Biochemist: The target is a bacterial YdhG-like domain-containing protein.

Target sequence: MQDERITTLLQDISLSSDRHYAIVQAVRHAVLAIGDDVTEQVKYGGILFGSPQPFCGVFAYANHVSIEFSHGASLPDEYGLLEGKGKMRRHLKLHGIDDITALRVGHYIALAYTAPR

Starting minibinder sequence: DEEADMEFIRKIDKRLQAVRGRTTDPKLLKMIIKHQAKLAPAAKHGGVDMGLFKKDSMVQVKKMEALLAQQ

This is the structural model for those sequences.
């Protein structure tokens, strides 16, 4: 049921943008690889990842893909790349596949996964 | 308040996902996908008028559900 919803969401993204589809899939695979207990579900037009509580999500918008960290304000931000002004949530805006490395997405995924929640 | 806003967003998300799973009509799909893209920004607050978002959401979701019933 969630697998079916994930498939549907990915198809919808692909119809709108091959670039966004590639970014979403790369982010998704990176998050799923961080731990065997990582779950995924479709929420709010994107994919929320939990272990077991939500710790990040990936969303395709009109002009970019965003990876969002539910408790991002409490994460160490050594590189100062996290964006957002809310109390808890922070994000990274991805415009191309190369931004995953350039904005150190894997670093922030690992921090979010290990953070207390 | 913020919890009431999130409860509204969760309810709209659930209704949009239900409609999405029951149609292949391209016109209805475009409506659903367009509104789904508004949910995460609304959940972040800041720059989103929650009153207008809630009113628009009720109009659009009811319209989508009515269109689905015609299929």
């Amino acid at each position: 049921m969630q697998d079916e919803r994930i498939t549907t969401l990915l198809q919808d993204i692909s119809l709108s943008s091959d670039r966004h589809y590639a970014i979403v899939q790369a982010v998704r695979h990176a998050v799923l690889a961080i731990g065997d207990d990582v779950t995924e579900q479709v929420k709010y037009g994107g994919i929320l990842f939990g272990s077991p509580q939500p710790f990040c999500g990936v969303f395709a918008y009109a002009n970019h893909v965003s990876i969002e960290f539910s408790h991002g304000a409490s994460l160490p931000d050594e590189y100062g790349l996290l964006e957002g002004k809310g109390k808890m949530r922070r994000h990274l805006k991805l415009h191309g596949i190369d931004d995953i490395t350039a904005l150190r997405v894997g670093h922030y995924i690992a921090l979010a996964y290990t953070a207390p929640r | 308040d913020e919890e009431a806003d999130m409860e509204f967003i969760r309810k709209i998300d659930k209704r949009l996902q239900a409609v999405r799973g029951r149609t292949t009509d391209p016109k209805l799909l475009k409506m659903i996908i367009k509104h789904q893209a508004k949910l995460a920004p609304a959940a972040k607050h800041g720059g989103v008028d929650m009153g207008l978002f809630k009113k628009d959401s009720m109009v659009q979701v009811k319209k989508m559900e009515a269109l689905l019933a015609q299929q």

All the structures and binding effects we discuss are computed predictions, not measurements.

What does A to F at position 37 of the binder do?

Structural biologist: It is expected to reduce affinity. A37, on the binder's second helix, only grazes the target's Y61, and with phenylalanine the complex has no reliable predicted arrangement. The ring may need more room than the site offers. The starting design remains our reference.

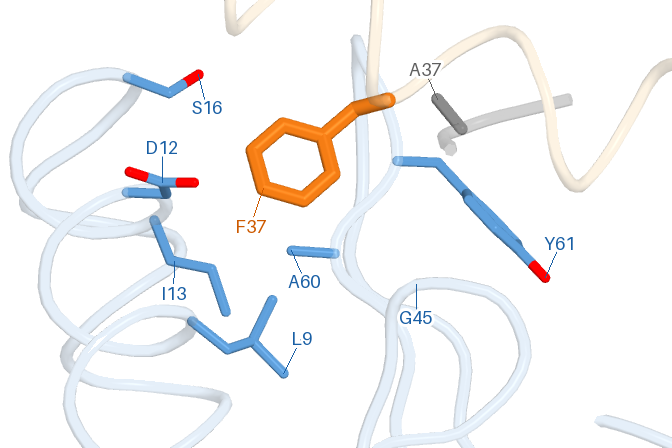
A to F at position 37 near the target's D12, I13 and Y61, with the old side chain gray, the new one orange and target residues blue. Each close-up shows one of several predicted models, with close polar atoms joined by dashes; the text counts only contacts that most of the models share.

Biochemist: What about P to I at position 41?

Structural biologist: That variant is expected to be a much weaker binder. P41, also on helix 2, rests against the target's Y61. The isoleucine variant cannot be placed with confidence, so I can only infer that proline's compact ring, or the backbone shape it imposes, suits this spot.

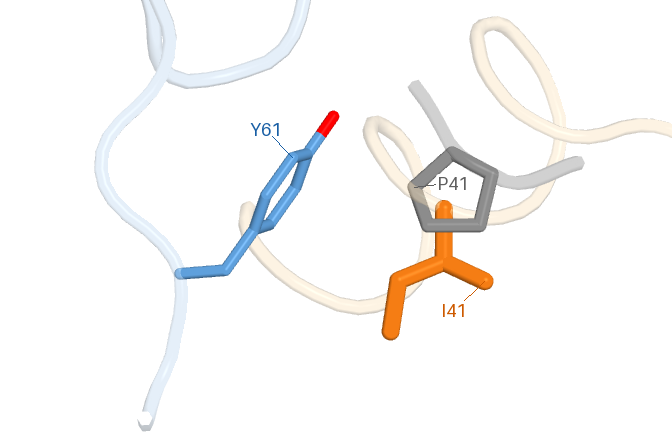
P to I at position 41 beside the target's Y61, with the variant laid onto the reference pose.

Biochemist: And A to K at position 40?

Structural biologist: The mutation is expected to reduce affinity sharply. The methyl group of A40 sits against the target's F59 and Y61, whereas lysine leaves the binding mode uncertain. A long, charged side chain is probably hard to accommodate against those aromatic rings.

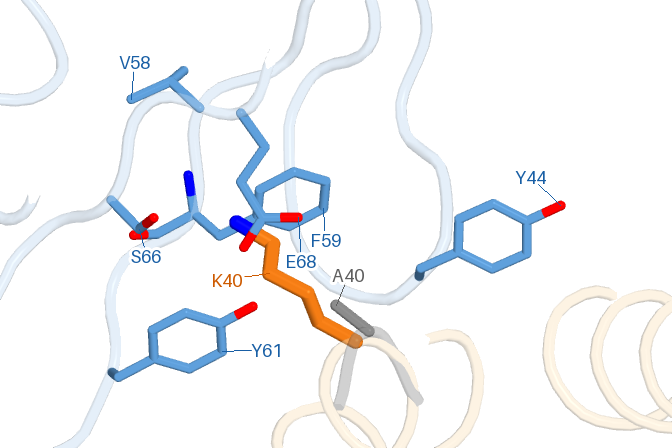
A to K at position 40, overlaid on the reference pose, near the target's F59, Y61 and E68.

Biochemist: How does K to F at position 44 fare?

Structural biologist: This variant is expected to be a much stronger binder. K44 on helix 2 forms a salt bridge with the target's E68. Phenylalanine gives that up and lies against the target's Y44 and R89, while the binder's H45 gains contact with the target's Y61. A flat ring can bury surface against both tyrosine and arginine, which plausibly outweighs the lost charge pair. This becomes the reference.

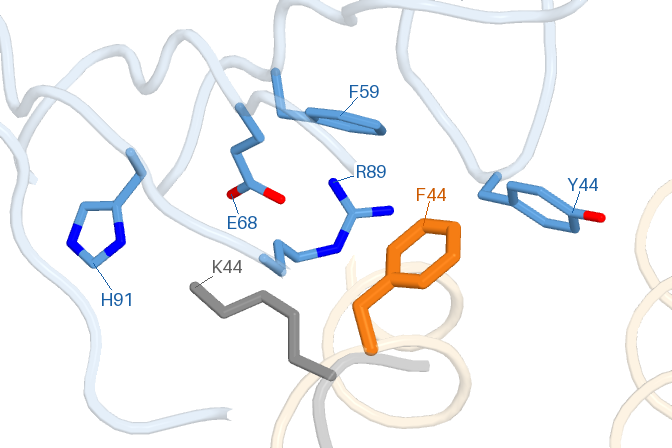
K to F at position 44 among the target's Y44, F59, E68 and R89.

Biochemist: With F44 in place, what does I to L at position 9 do?

Structural biologist: It is expected to reduce affinity greatly. I9 on helix 1 nestles against the target's Y44, which leucine hardly reaches, although the binder's F44 adds contact with the target's F59. The two side chains are the same size, so the position of the branch seems to matter.

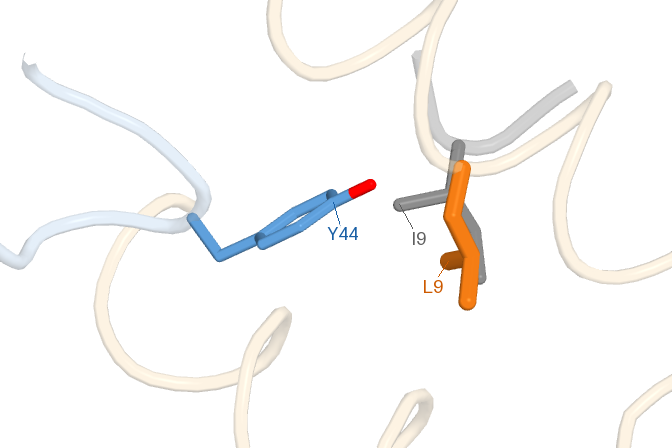
I to L at position 9 beside the target's Y44.

Biochemist: And I to V at position 9?

Structural biologist: The valine variant is expected to be a weaker binder, though the drop is smaller than with leucine. It still meets the target's Y44, and the binder's F44 again reaches the target's F59. Valine branches near the backbone as isoleucine does but is a carbon smaller, so it probably keeps the fit while burying less surface.

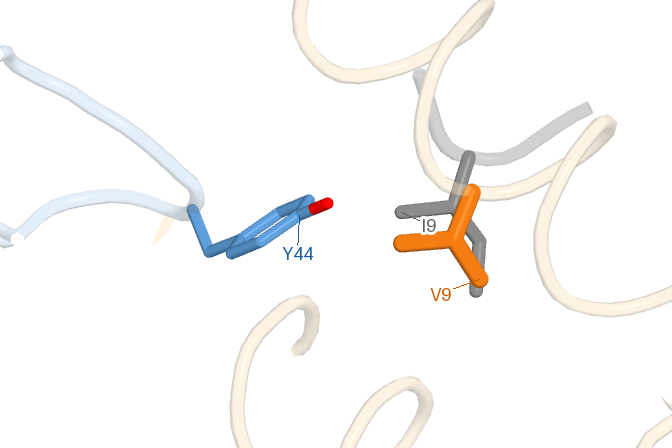
I to V at position 9 with the target's Y44.

Biochemist: What happens with P to L at position 41?

Structural biologist: Leucine is expected to reduce affinity substantially. It touches the target's Y61 just as proline does, and the binder's Q17, Q36 and F44 gain contacts with the target's R5, G45 and F59, respectively. These contacts don't explain the loss, though an effect of proline on the backbone would fit both replacements.

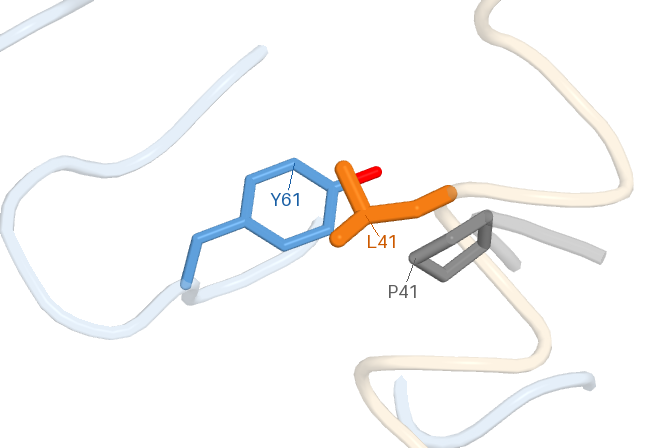
P to L at position 41 next to the target's Y61.

Biochemist: How about R to D at position 20?

Structural biologist: That is expected to be a far weaker binder. R20 on helix 1 lies along the target's T8 and forms a salt bridge with its D12. Aspartate loses both and puts a negative charge near D12, where repulsion is likely. New contacts from the binder's Q17 and Q36 apparently cannot compensate.

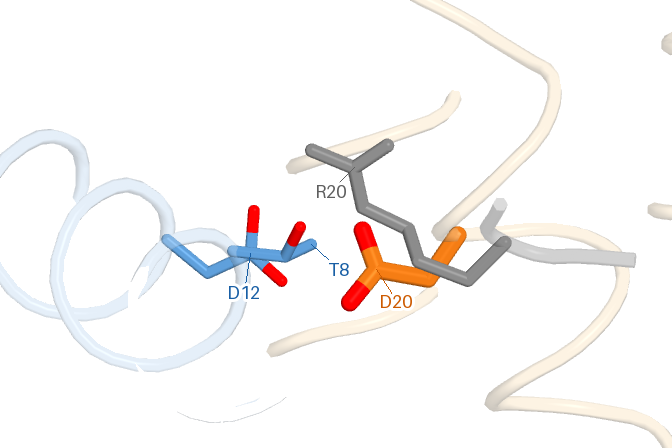
R to D at position 20 facing the target's T8 and D12.

Biochemist: What is the prediction for L to V at position 39?

Structural biologist: The mutation is expected to reduce affinity by a wide margin. Both leucine and valine contact the target's Y44 from helix 2, and the binder's F44 gains the target's F59, so the contacts alone give no reason. Valine's shorter reach or lower helix propensity may contribute.

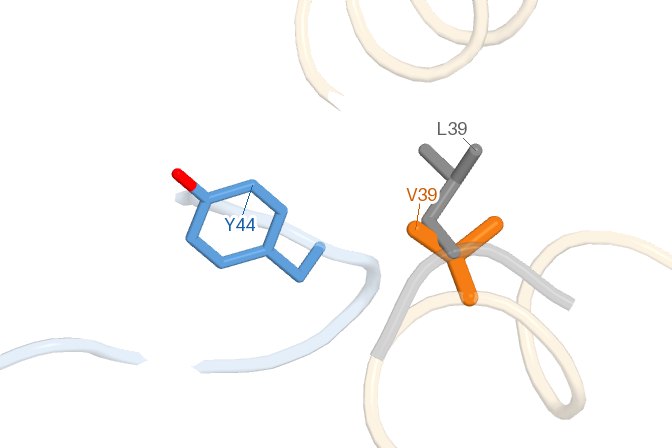
L to V at position 39 beside the target's Y44.

Biochemist: And F to E at position 44?

Structural biologist: This variant is expected to be a much weaker binder. The ring that lies against the target's Y44 and R89 is gone, and no dependable pose emerges. Glutamate could in principle pair with R89, but it offers little nonpolar surface and may be repelled by the target's E68.

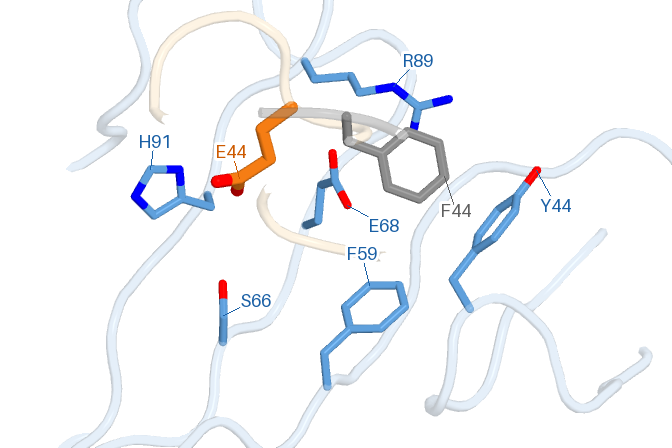
F to E at position 44 near the target's Y44, E68 and R89.

Biochemist: What about F to Y at position 44?

Structural biologist: Tyrosine is also expected to reduce affinity sharply. It keeps the contacts with the target's Y44 and R89 and adds the target's F59, so the cause isn't evident. One possibility is that its hydroxyl is partly buried without a good hydrogen-bond partner.

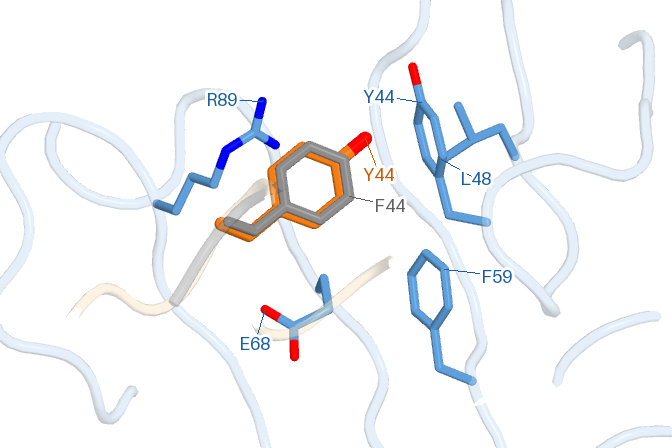
F to Y at position 44 among the target's Y44, L48, F59 and R89.

Biochemist: How does R to N at position 20 compare with the reference?

Structural biologist: It is expected to be a far weaker binder. Asparagine is short and neutral, ill suited to replace arginine against the target's T8 and D12, and the binder's placement becomes uncertain. This suggests that losing arginine is costly even without introducing a repelling charge.

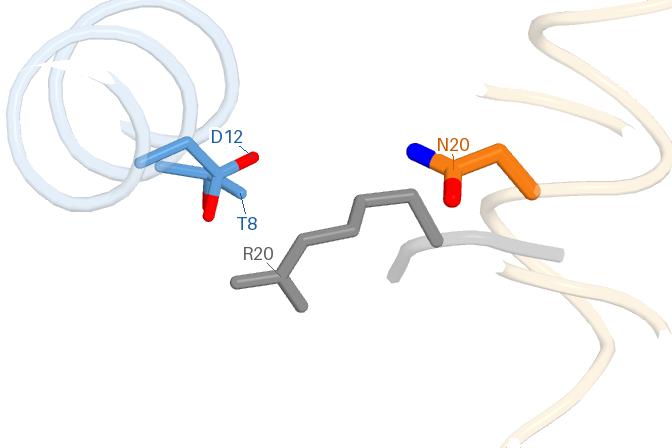
R to N at position 20 with the target's T8 and D12.

Biochemist: What does K to E at position 14 do?

Structural biologist: It is expected to enhance affinity. K14 on helix 1 has no consistent partner on the target, while glutamate forms a salt bridge with the target's R5. Reversing the charge seems to put an idle position to use. The reference now carries E14 along with F44.

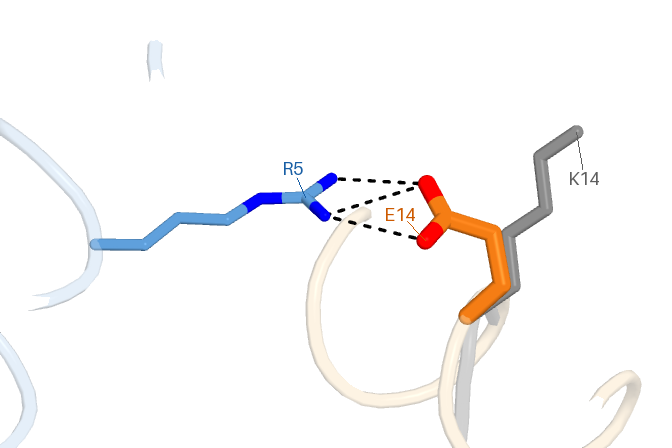
K to E at position 14 beside the target's R5.

Biochemist: On that background, what about I to Y at position 9?

Structural biologist: The variant is expected to be a much weaker binder. Despite its size, tyrosine only brushes the target's Y44, where isoleucine sits snugly. The binder's R10 also loses that residue, and E14 loses its salt bridge to the target's R5. Other contacts appear, including the binder's Q36 with the target's G45, which suggests that the bulky ring shifts the binder.

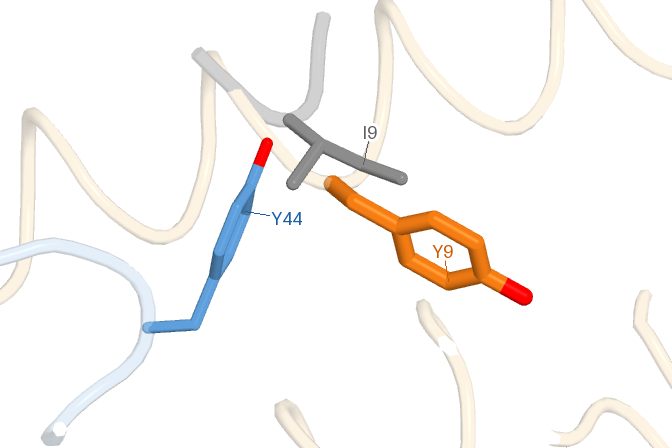
I to Y at position 9 next to the target's Y44.

Biochemist: And F to A at position 44?

Structural biologist: Alanine is expected to reduce affinity greatly. A methyl group is unlikely to span the target's Y44 and R89 as the ring does, and the prediction settles on no trustworthy pose. Phenylalanine's advantage therefore seems to come from the ring itself, beyond simply removing the original lysine.

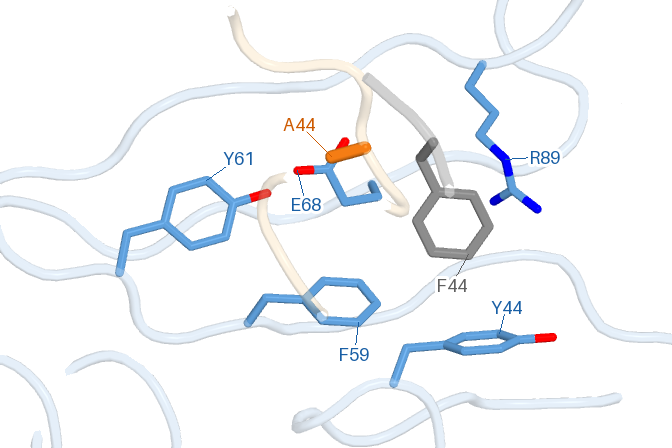
F to A at position 44 near the target's Y44, F59 and R89.

Biochemist: What happens with L to A at position 29?

Structural biologist: This one is expected to be a stronger binder. Neither leucine nor alanine at this helix 2 position makes a lasting contact with the target, so the interface doesn't account for the gain. Alanine might favor the helix or alter the binder's own packing. A29 joins E14 and F44 in the reference.

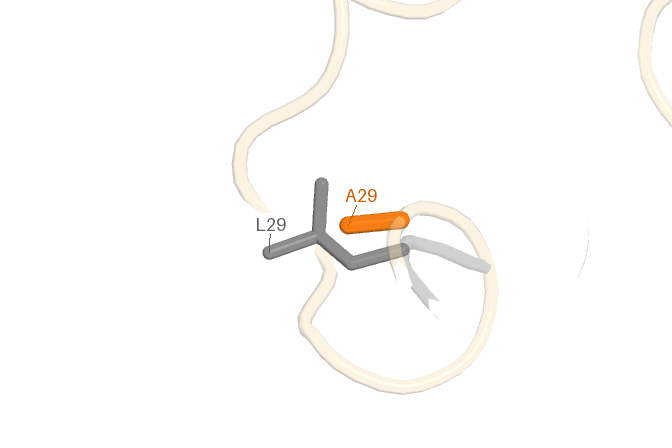
L to A at position 29, with no target residue close enough to be drawn.

Biochemist: How about L to F at position 39?

Structural biologist: The mutation is expected to reduce affinity substantially. Phenylalanine still meets the target's Y44, and the binder's Q36 reaches the target's G45, but the binder's H45 loses its hydrogen bond to the target's Y61. Taken with the valine result, this suggests a site fitted to leucine's size and shape.

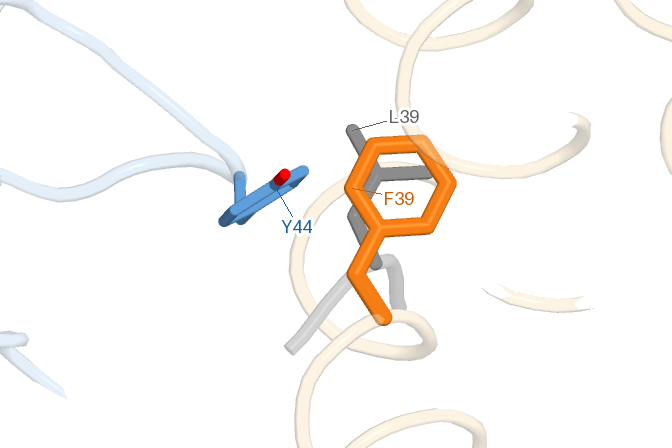
L to F at position 39 with the target's Y44.

Biochemist: And A to L at position 40?

Structural biologist: That variant is expected to be a weaker binder. Leucine keeps alanine's contact with the target's F59 but trades the target's Y61 for its Y44 and R89. Over on helix 1, R10 loses the target's Y44 and E14 loses its salt bridge. The extra bulk may nudge the binder out of position, which would also fit the lysine result.

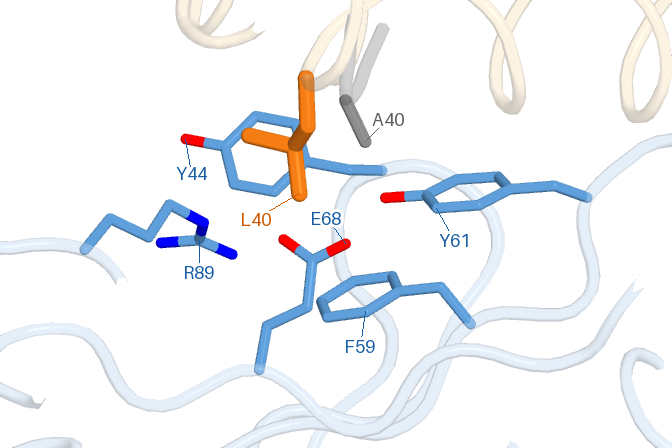
A to L at position 40 among the target's Y44, F59, Y61 and R89.

Biochemist: What does R to E at position 20 do?

Structural biologist: It is expected to reduce affinity sharply. Arginine's contacts with the target's T8 and D12 disappear, and glutamate finds no stable partner. The binder also loses the E14 salt bridge and Q17's packing against the target's V42, despite some gains elsewhere. All the replacements here point to a need for a long, positive side chain.

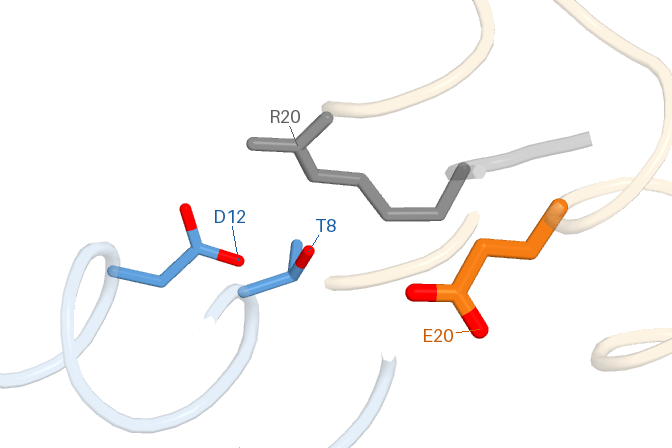
R to E at position 20 near the target's T8 and D12.

Biochemist: Which variant ranks highest overall?

Structural biologist: The one combining K to E at position 14, L to A at position 29 and K to F at position 44. It is expected to be a much stronger binder than the starting design, and its interface is predicted with confidence.

Final sequence: DEEADMEFIRKIDERLQAVRGRTTDPKLAKMIIKHQAKLAPAAFHGGVDMGLFKKDSMVQVKKMEALLAQQ

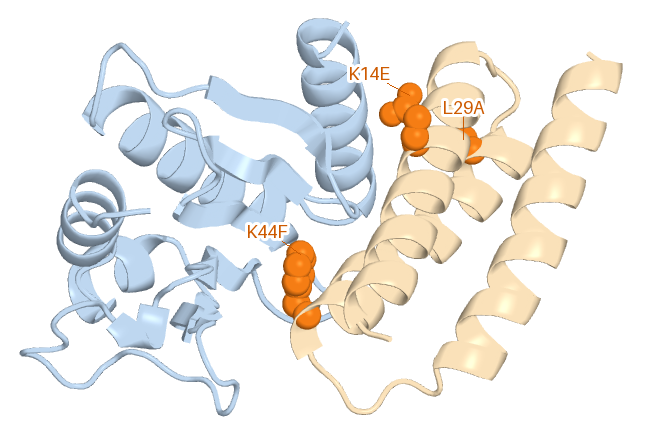
The whole final complex, with the target pale blue, the binder pale orange and the side chains that differ from the start as orange spheres.

Biochemist: So what does this target want from a binder?

Structural biologist: The predictions favor closely fitted nonpolar side chains around the target's Y44: isoleucine at binder position 9, leucine at 39 and phenylalanine at 44, which also lies against the target's R89. They favor a small alanine at 40 against the target's F59 and Y61. Proline at 41 and alanine at 29 are preferred too, possibly for the binder's own shape.

Along the target's helix, they favor complementary charges, with arginine at binder position 20 for D12 and glutamate at 14 for R5. In the modelled complex, the binder's D13 and Q17 also hydrogen-bond to the target's backbone at Y44 and V42, and its H45 to the target's Y61 and E68, though no variant tests those positions.

They disfavor acidic or short neutral residues at binder position 20, added bulk at 37 or 40, and a charged, tiny or hydroxyl-bearing residue at 44. Around the target's Y44, even conservative mutations are expected to reduce affinity, so a side chain seems to need a matching shape as well as nonpolar character.